Client: The target is a DUF4145 domain-containing protein from Pseudomonadota: MSLKPFDSLLEPDPRFADLYVIEQDVARRMTLRDHHAGIVDVGLKGAAPVEVQKAFDRARSIMLYAFFDYDLFVVGEIQAFGAFELALKFRLSGHGGDARGTLRNLVDRARKTGALPPMVEGSMLMADPVEALIALRNGLSHGSAEIHSPGMALKILAACADWIYLLFPSRPE

The starting nanobody, numbered sequentially along its chain, is: EVQLVESGGGLVQAGESLRLSCAASGSISSLVVLGWYRQPPGKQREGVAAIVFGDITDYAESVKGRFAISKANAKNTVYLQMNSLRPEDTAVYYCKVSQGPRVYWGQGTQVTVSS

Computed backbone of the complex, before any changes:
Amino acid sequence: MSLKPFDSLLEPDPRFADLYVIEQDVARRMTLRDHHAGIVDVGLKGAAPVEVQKAFDRARSIMLYAFFDYDLFVVGEIQAFGAFELALKFRLSGHGGDARGTLRNLVDRARKTGALPPMVEGSMLMADPVEALIALRNGLSHGSAEIHSPGMALKILAACADWIYLLFPSRPE
Amino acid sequence: EVQLVESGGGLVQAGESLRLSCAASGSISSLVVLGWYRQPPGKQREGVAAIVFGDITDYAESVKGRFAISKANAKNTVYLQMNSLRPEDTAVYYCKVSQGPRVYWGQGTQVTVSS
Repeated sequence: MSLKPFDSLLEPDPRFADLYVIEQDVARRMTLRDHHAGIVDVGLKGAAPVEVQKAFDRARSIMLYAFFDYDLFVVGEIQAFGAFELALKFRLSGHGGDARGTLRNLVDRARKTGALPPMVEGSMLMADPVEALIALRNGLSHGSAEIHSPGMALKILAACADWIYLLFPSRPE
Repeated sequence: EVQLVESGGGLVQAGESLRLSCAASGSISSLVVLGWYRQPPGKQREGVAAIVFGDITDYAESVKGRFAISKANAKNTVYLQMNSLRPEDTAVYYCKVSQGPRVYWGQGTQVTVSS
């Protein structure tokens, strides 16, 4: 059964043995230091409400500890989508993030108000970057066996950060 | 800021193959969607293929099984392999990348498929 014994809690998840970084054209195994640096590089910029910042930092923390339990990557991704959803609620309500609706409903309303860009025309939904994010989030809800790479998980995290920044850019000086 | 330069277009006969390349310049540190679009003569631009989050591919139904999108991360280059070309594939092909909410387009490369 899956709970780690006490004596192995701080051992890397065995699936990290298959992860590599390229350093001056030489592959070496990824370390906790490398993983931490990658997560530090993915931070919120701009002026998002503190509640959104905390939600996003929880996603980063979860992904950091996924070094020890690889299945936590998917939980971190779900939390990152939650931070984006919360950001939409704050942007649409202006009143402590109390706007209602599913992620689909919030995105549709944000596009109508101009908070998000309009949908890209065409038959291929993945060509729209926001639609790609929603499709991936919805796939996580239904696809329990799929485990993303750390690189993909970090791209999802970074995408959520970019969209939160669009919703709450840096204030003018 | 990302600049995109497409290459590999040209005139080919039906049934032949072409490989398009899209070289990106500048920083692409948070690139999420890598894609190819086309604009057939007298028609609206339409999506052809995409790589999403570095891993997931999606294709327009009309090109599935004939076209393959790929990338070379070390070269900041996206490819579109187009096999079994048909006259209906005649279009200007555009590379598109997304860096969060920012979208960048190439200038396009002409592909003409003669019957």

Consultant: All structures and effects on binding here are computed from a model's assessment of the interface, not measured.

Client: The first trial changes the binder to have glutamate in place of Val33 and Asp55, glutamine in place of Gly54 and leucine in place of Pro101. On the target, Val33 touches Pro129, Gly54 grazes Lys155, Asp55 meets Met152, and Pro101 lies against Asp162, Trp163 and Leu166. Does this favour or disfavour binding?

Consultant: It strongly disfavours predicted binding, so the start remains the working design. No reliable pose emerges. A charge facing nonpolar target Pro129 may be costly, but no change is isolated.

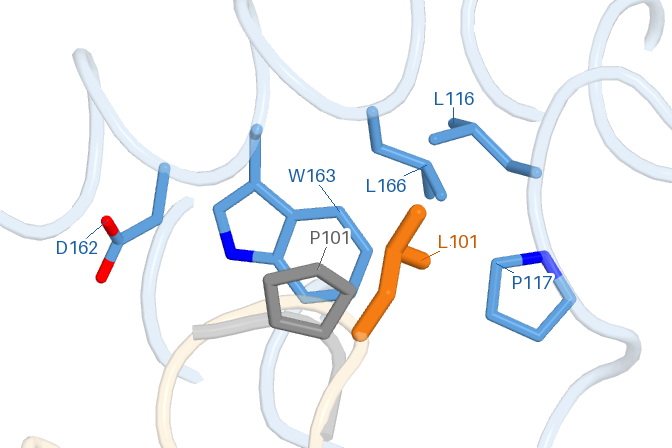
Leucine (orange) in place of Pro101 (gray), laid onto the earlier pose, with target residues including Asp162, Trp163 and Leu166 in blue. Each close-up shows one of several predicted models, with close polar atoms joined by dashes; only those that persist from model to model count as bonds in the text.

Client: Suppose threonine stands in place of Ile28, which has no steady target contact. Is the binder poorer?

Consultant: No, it is predicted to be better, and becomes the working design. Thr28 makes no steady contact either. Binder Val52 gains target Ala132, but the contacts do not really explain the improvement.

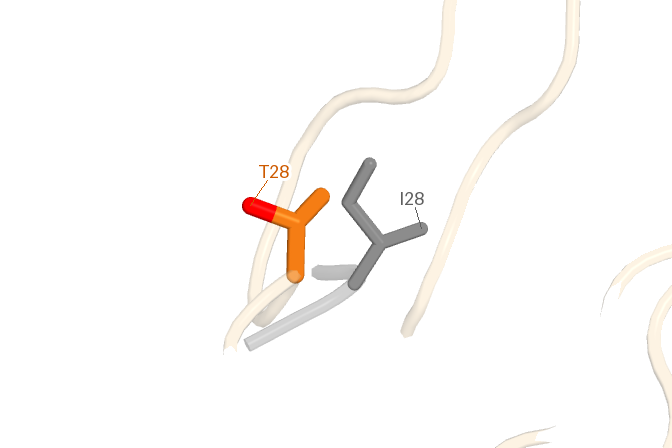
Threonine in place of Ile28, with no target residue near enough to draw.

Client: Assume valine in place of that Thr28 and leucine in place of Phe53, which touches target Leu133, Leu136, Met152, Lys155 and Ile156. Is binding predicted to drop?

Consultant: No, it is predicted to rise greatly, and both changes stay. The Val28 backbone hydrogen-bonds to target Lys155, Leu53 keeps target Met152, Lys155 and Ile156, and binder Val52 reaches target Leu136. Leucine may fit this helical surface more easily than a rigid ring, though either change could be responsible.

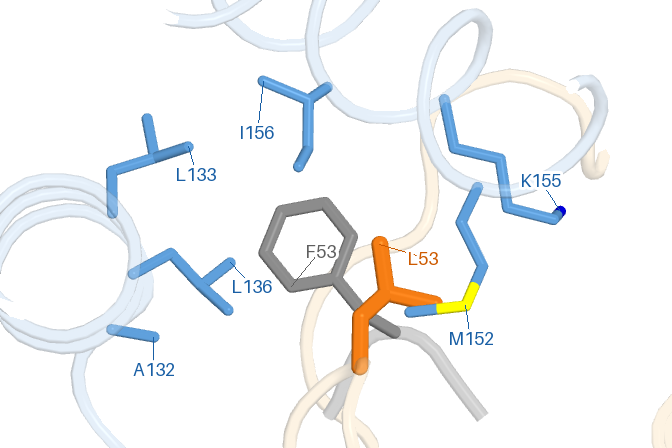
Leucine in place of Phe53, near target Leu136, Met152, Lys155 and Ile156.

Client: Binder Val52 now touches target Met126, Ala132 and Leu136. Does threonine in its place strengthen or weaken the complex?

Consultant: It strengthens the modelled complex and is kept. Thr52 retains target Met126 and Ala132 but loses Leu136, while binder Ser30 gains target Ala159. Threonine has valine's shape with a hydroxyl replacing a methyl; why that helps is unclear.

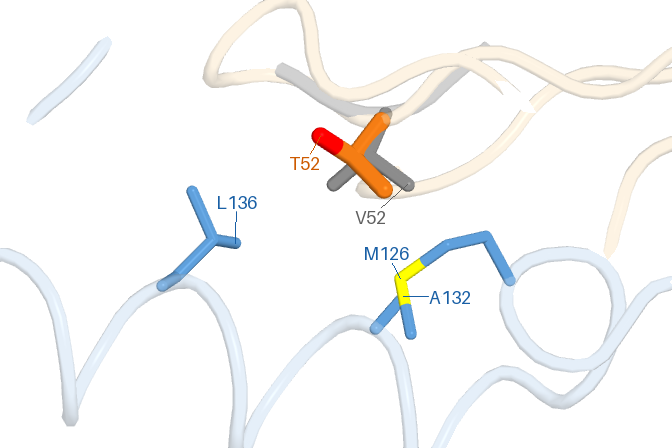
Threonine in place of Val52, beside target Met126, Ala132 and Leu136.

Client: Take isoleucine in place of Val32, which touches target Leu136, and tyrosine in place of Ser98, which touches target Pro129. Is that an improvement?

Consultant: No, it is predicted to be roughly equal, so the working design stands. Ile32 adds target Ala132, Leu133 and Ala159, and Tyr98 stays against target Pro129. Wider nonpolar contact brings no evident gain here.

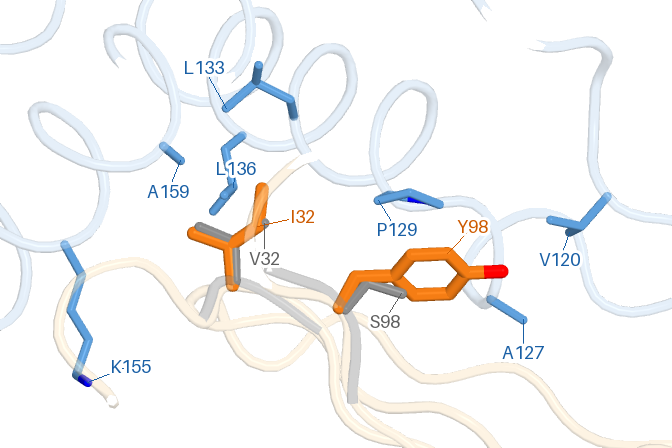
Isoleucine in place of Val32 and tyrosine in place of Ser98, near target Pro129, Leu133, Leu136 and Ala159.

Client: Binder Ser30 touches target Ala158 and Ala159 and hydrogen-bonds to Asp162; binder Thr52 meets target Met126 and Ala132. Do lysine in place of Ser30 and phenylalanine in place of Thr52 favour or disfavour binding?

Consultant: They are predicted to disfavour it heavily and are dropped. The binder finds no dependable pose. A ring may overcrowd a site that accepts valine and threonine, and lysine may disturb the neighbouring loop.

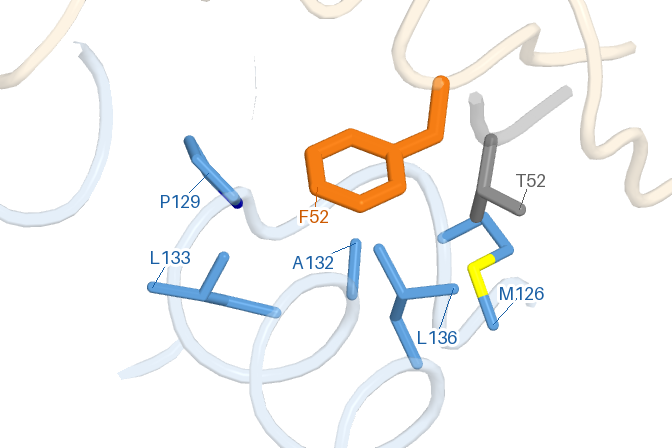
Phenylalanine in place of Thr52, with target Met126, Ala132 and Leu136.

Client: Suppose isoleucine in place of Val28, whose backbone bonds to target Lys155, and alanine in place of Val32, which touches target Leu136. Is the binder poorer?

Consultant: Yes, it is predicted to be poorer, and neither stays. The hydrogen bond disappears, Ala32 only grazes target Pro129 and Ala132, and binder Leu53 loses target Ile156. Alanine is probably too short, though isoleucine at 28 also trails threonine and may share the blame.

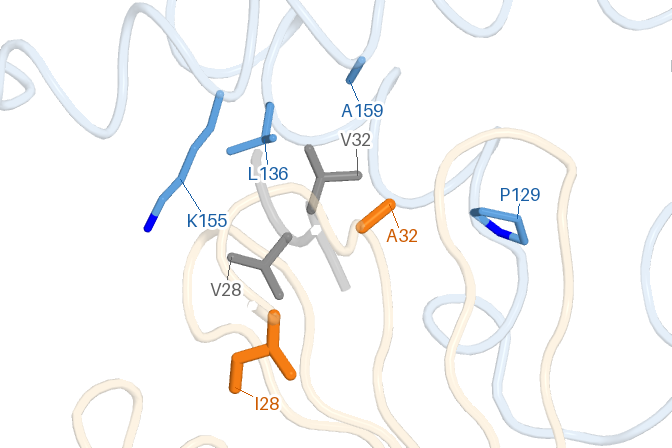
Alanine in place of Val32 and isoleucine in place of Val28, near target Pro129, Leu136 and Lys155.

Client: Assume methionine in place of Ser98, against target Pro129, and phenylalanine in place of Gly100, which skims target Pro129, Asp162 and Trp163. Does binding drop?

Consultant: Yes, it is predicted to drop steeply, so both are discarded. Met98 keeps target Pro129, and Phe100 reaches target Pro117, Trp163 and Leu166. However, binder Val28, Ser30 and Pro101 lose target Lys155, Ala159 and Trp163 respectively. The added bulk may shift the whole binder.

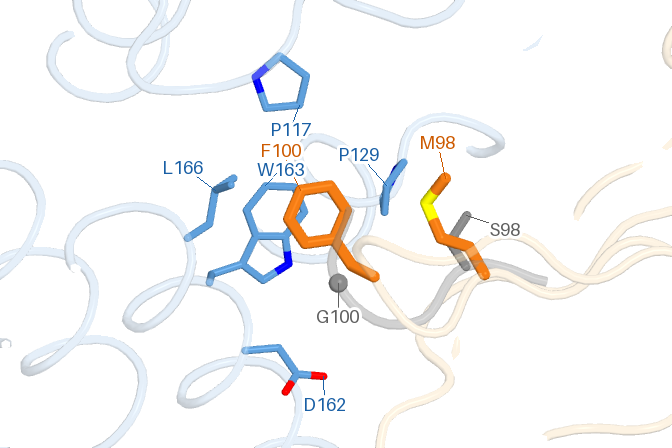
Phenylalanine in place of Gly100 and methionine in place of Ser98, near target Pro117, Pro129, Trp163 and Leu166.

Client: Next come threonine in place of Val28, glycine in place of Ser30, isoleucine in place of Leu31 and tyrosine in place of Ser98. On the target, Val28 bonds to Lys155, Leu31 grazes it, Ser30 meets Ala158, Ala159 and Asp162, and Ser98 touches Pro129. Do they strengthen or weaken the complex?

Consultant: They strengthen the predicted complex, and all are carried forward. Tyr98 spans target Val120 and Pro129, while Thr28, Gly30 and Ile31 only brush the target, without the earlier hydrogen bonds. The ring may help cover nonpolar surface, but it brings no gain when paired with Ile32, so the cause is uncertain.

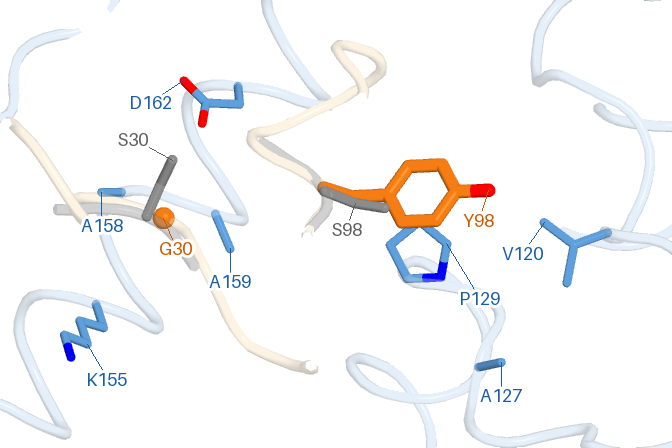
Glycine in place of Ser30 and tyrosine in place of Ser98, near target Val120, Pro129, Ala159 and Asp162.

Client: Consider valine in place of Thr52, against target Met126 and Ala132, with histidine in place of Tyr98, against target Val120 and Pro129. Does that improve on the working design?

Consultant: No, the prediction is about equal, and neither is adopted. Val52 adds target Leu136, and His98 loses target Val120. Threonine's earlier advantage may depend on the surrounding residues.

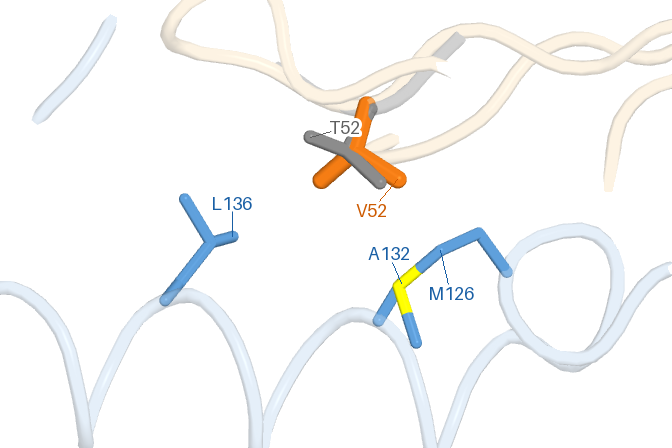
Valine in place of Thr52, beside target Met126, Ala132 and Leu136.

Client: Now take glutamate in place of Gly30 and Gly54, and leucine in place of Ile31 and Tyr59. Their present target contacts are faint: Gly30 with Lys155, Ala158, Ala159 and Asp162, Ile31 with Lys155, Gly54 with Leu136 and Met152, and Tyr59 with Met124. Is binding favoured or disfavoured?

Consultant: Predicted binding is strongly disfavoured, and the set is dropped. Glu54 touches target Leu136 and hydrogen-bonds to His148, but lies near target Glu146, while Glu30 approaches target Asp162. Repulsion between like charges plausibly outweighs the new contacts.

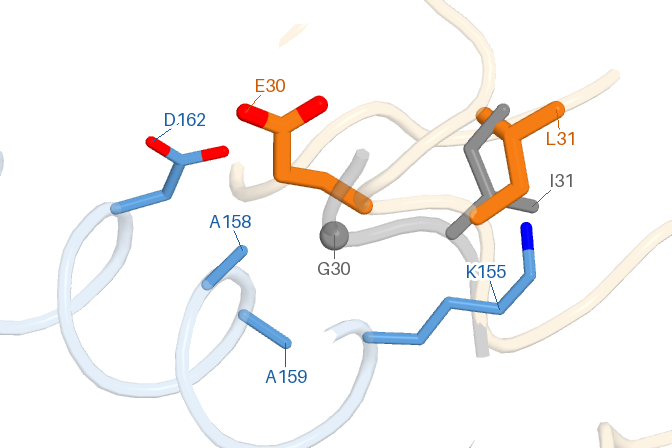
Glutamate in place of Gly30 and leucine in place of Ile31, near target Lys155, Ala158 and Asp162.

Client: Suppose glutamate in place of Ile31, which grazes target Lys155, and phenylalanine in place of Leu53, which touches target Leu136, Met152, Lys155 and Ile156. Is the binder poorer?

Consultant: Yes, it is expected to be poorer, so the working design holds. Glu31 forms a salt bridge with target Lys155, but Phe53 loses target Leu136 and Ile156. This again suggests leucine fits better, although glutamate could also carry a cost.

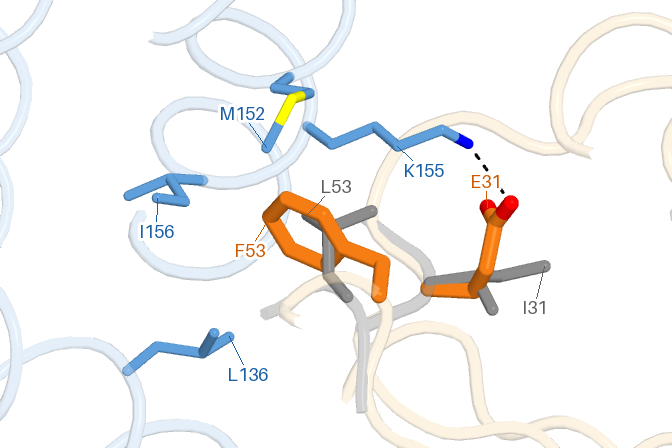
Phenylalanine in place of Leu53 and glutamate in place of Ile31, near target Leu136, Met152, Lys155 and Ile156.

Client: Assume leucine in place of Tyr98, against target Val120 and Pro129, and phenylalanine in place of Pro101, against target Trp163 and Leu166. Does binding drop?

Consultant: Yes, a large drop is predicted, and neither is kept. Leu98 trades target Val120 for Met126, Phe101 adds target Asp162, and binder Val33 loses target Pro129 and Ala132. Losing proline's rigidity may reshape the loop and unsettle nearby contacts.

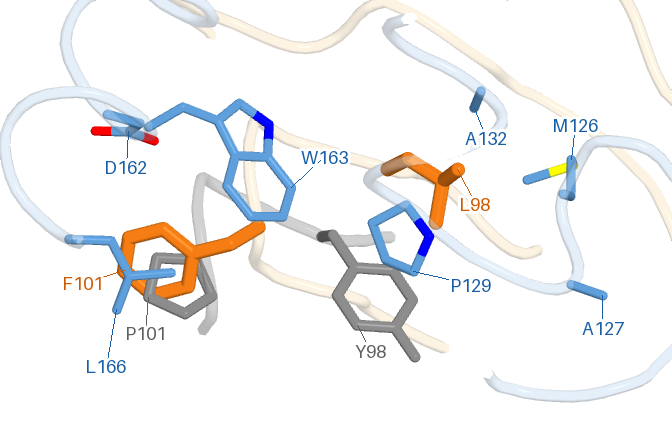
Phenylalanine in place of Pro101 and leucine in place of Tyr98, near target Met126, Pro129, Trp163 and Leu166.

Client: Does histidine alone in place of Tyr98, which covers target Val120 and Pro129, strengthen or weaken the complex?

Consultant: Neither, by prediction, so tyrosine stays. His98 keeps target Pro129 but not Val120, and binder Asn76 loses its hydrogen bond to target Lys155. Both lost contacts therefore seem dispensable.

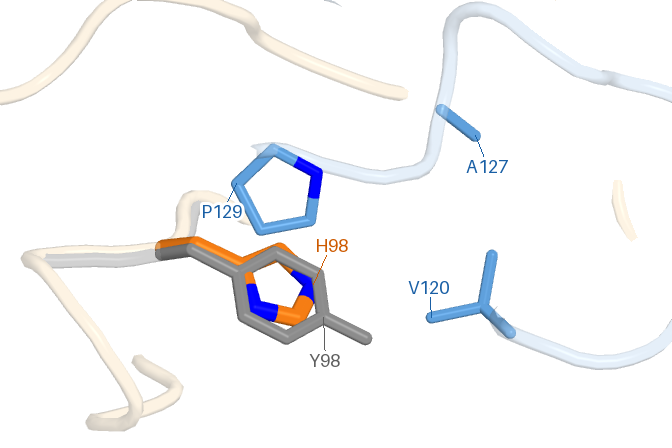
Histidine in place of Tyr98, beside target Val120, Ala127 and Pro129.

Client: Is leucine in place of Ile56, which touches target Met126, an improvement?

Consultant: No, computed binding is roughly equal, and isoleucine remains. Leu56 meets the same methionine, which apparently accepts either branching pattern.

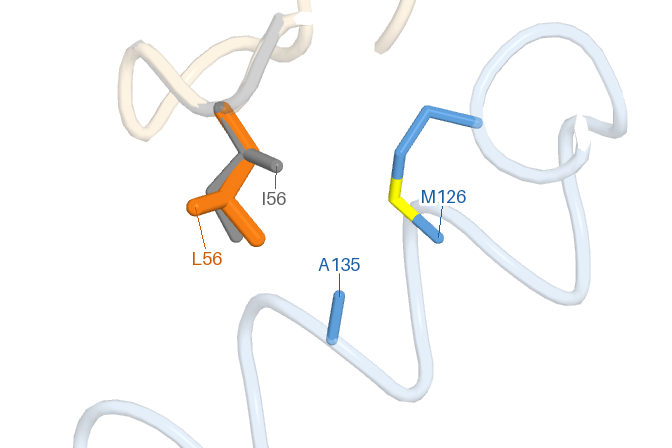
Leucine in place of Ile56, near target Met126 and Ala135.

Client: Take isoleucine in place of Ser29, asparagine in place of Gly30 and Tyr59, and glycine in place of Leu53. On the target, Ser29 and Gly30 skim the helix around Ala158 and Asp162, Tyr59 grazes Met124, and Leu53 touches Leu136, Met152, Lys155 and Ile156. Does this favour or disfavour binding?

Consultant: It greatly disfavours modelled binding and is set aside. Ile29 and Asn30 touch target Ala158, and Asn30 hydrogen-bonds to target Asp162, but Gly53 scarcely reaches target Met152. Removing leucine's nonpolar side chain is a likely cause, though it is not isolated.

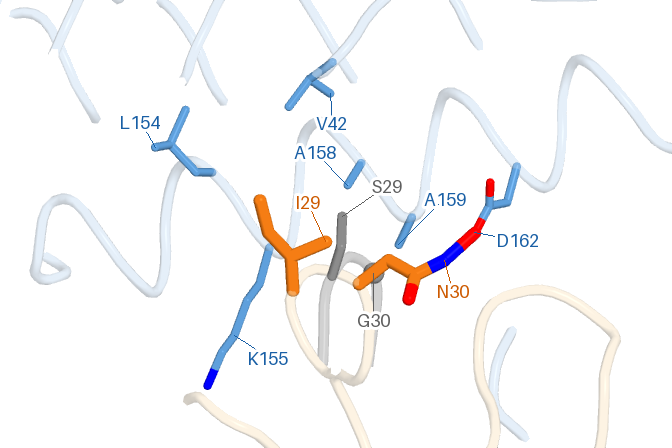
Asparagine in place of Gly30 and isoleucine in place of Ser29, near target Ala158 and Asp162.

Client: Suppose serine in place of Thr28, which brushes target Lys155, and lysine in place of Ser29, which skims target Ala158 and Asp162. Is the binder poorer?

Consultant: No, it is predicted to be about as good, and the working design is unchanged. Lys29 forms a salt bridge with target Asp41 and touches Val42, while binder Asn76 loses its bond to target Lys155. Competition from water may leave the new bridge worth little.

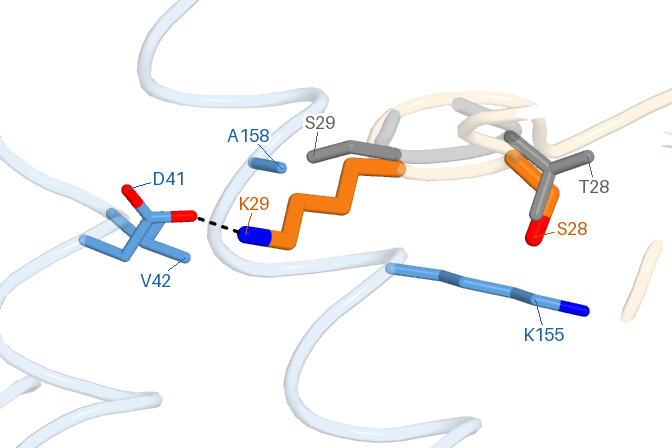
Lysine in place of Ser29 and serine in place of Thr28, near target Asp41, Val42 and Lys155.

Client: Which design is best overall?

Consultant: The one carrying Thr28, Gly30, Ile31, Thr52, Leu53 and Tyr98 has a confidently modelled interface and is predicted to bind far better than the start: EVQLVESGGGLVQAGESLRLSCAASGSTSGIVVLGWYRQPPGKQREGVAAITLGDITDYAESVKGRFAISKANAKNTVYLQMNSLRPEDTAVYYCKVYQGPRVYWGQGTQVTVSS

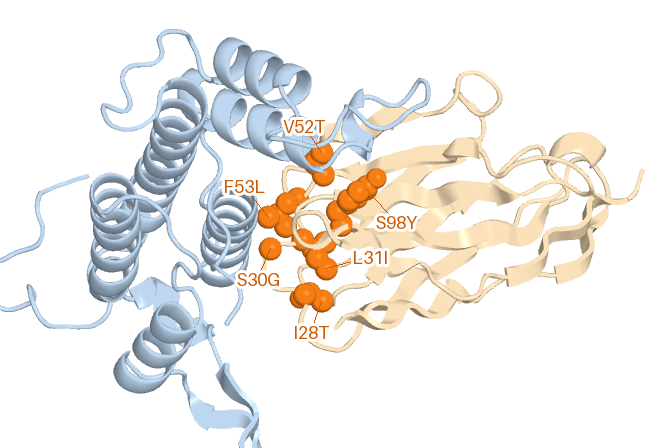
The whole final complex, with the target pale blue, the binder pale orange and side chains that differ from the start as orange spheres.

Client: What does this target want from a binder?

Consultant: The predictions favour compact, mostly nonpolar side chains against its helices. Leucine suits binder position 53, covering target Leu136, Met152, Lys155 and Ile156. Position 52 takes threonine or valine against target Met126 and Ala132, position 56 isoleucine or leucine, and position 98 tyrosine or histidine over target Pro129. Binder Val32 and Val33 cover target Leu136, Pro129 and Ala132, Pro101 meets target Trp163 and Leu166, and Asp58, never varied, hydrogen-bonds to the target backbone at Leu125 and Met126. At the rim, threonine is preferred to isoleucine at binder position 28.

The warnings come from combined changes, so they are less certain. The predictions lean against glutamate at binder positions 30, 33 and 54, phenylalanine at 52, 53, 100 and 101, and shrinking 32 or 53. They favour preserving the nonpolar fit over adding salt bridges or hydrogen bonds around it.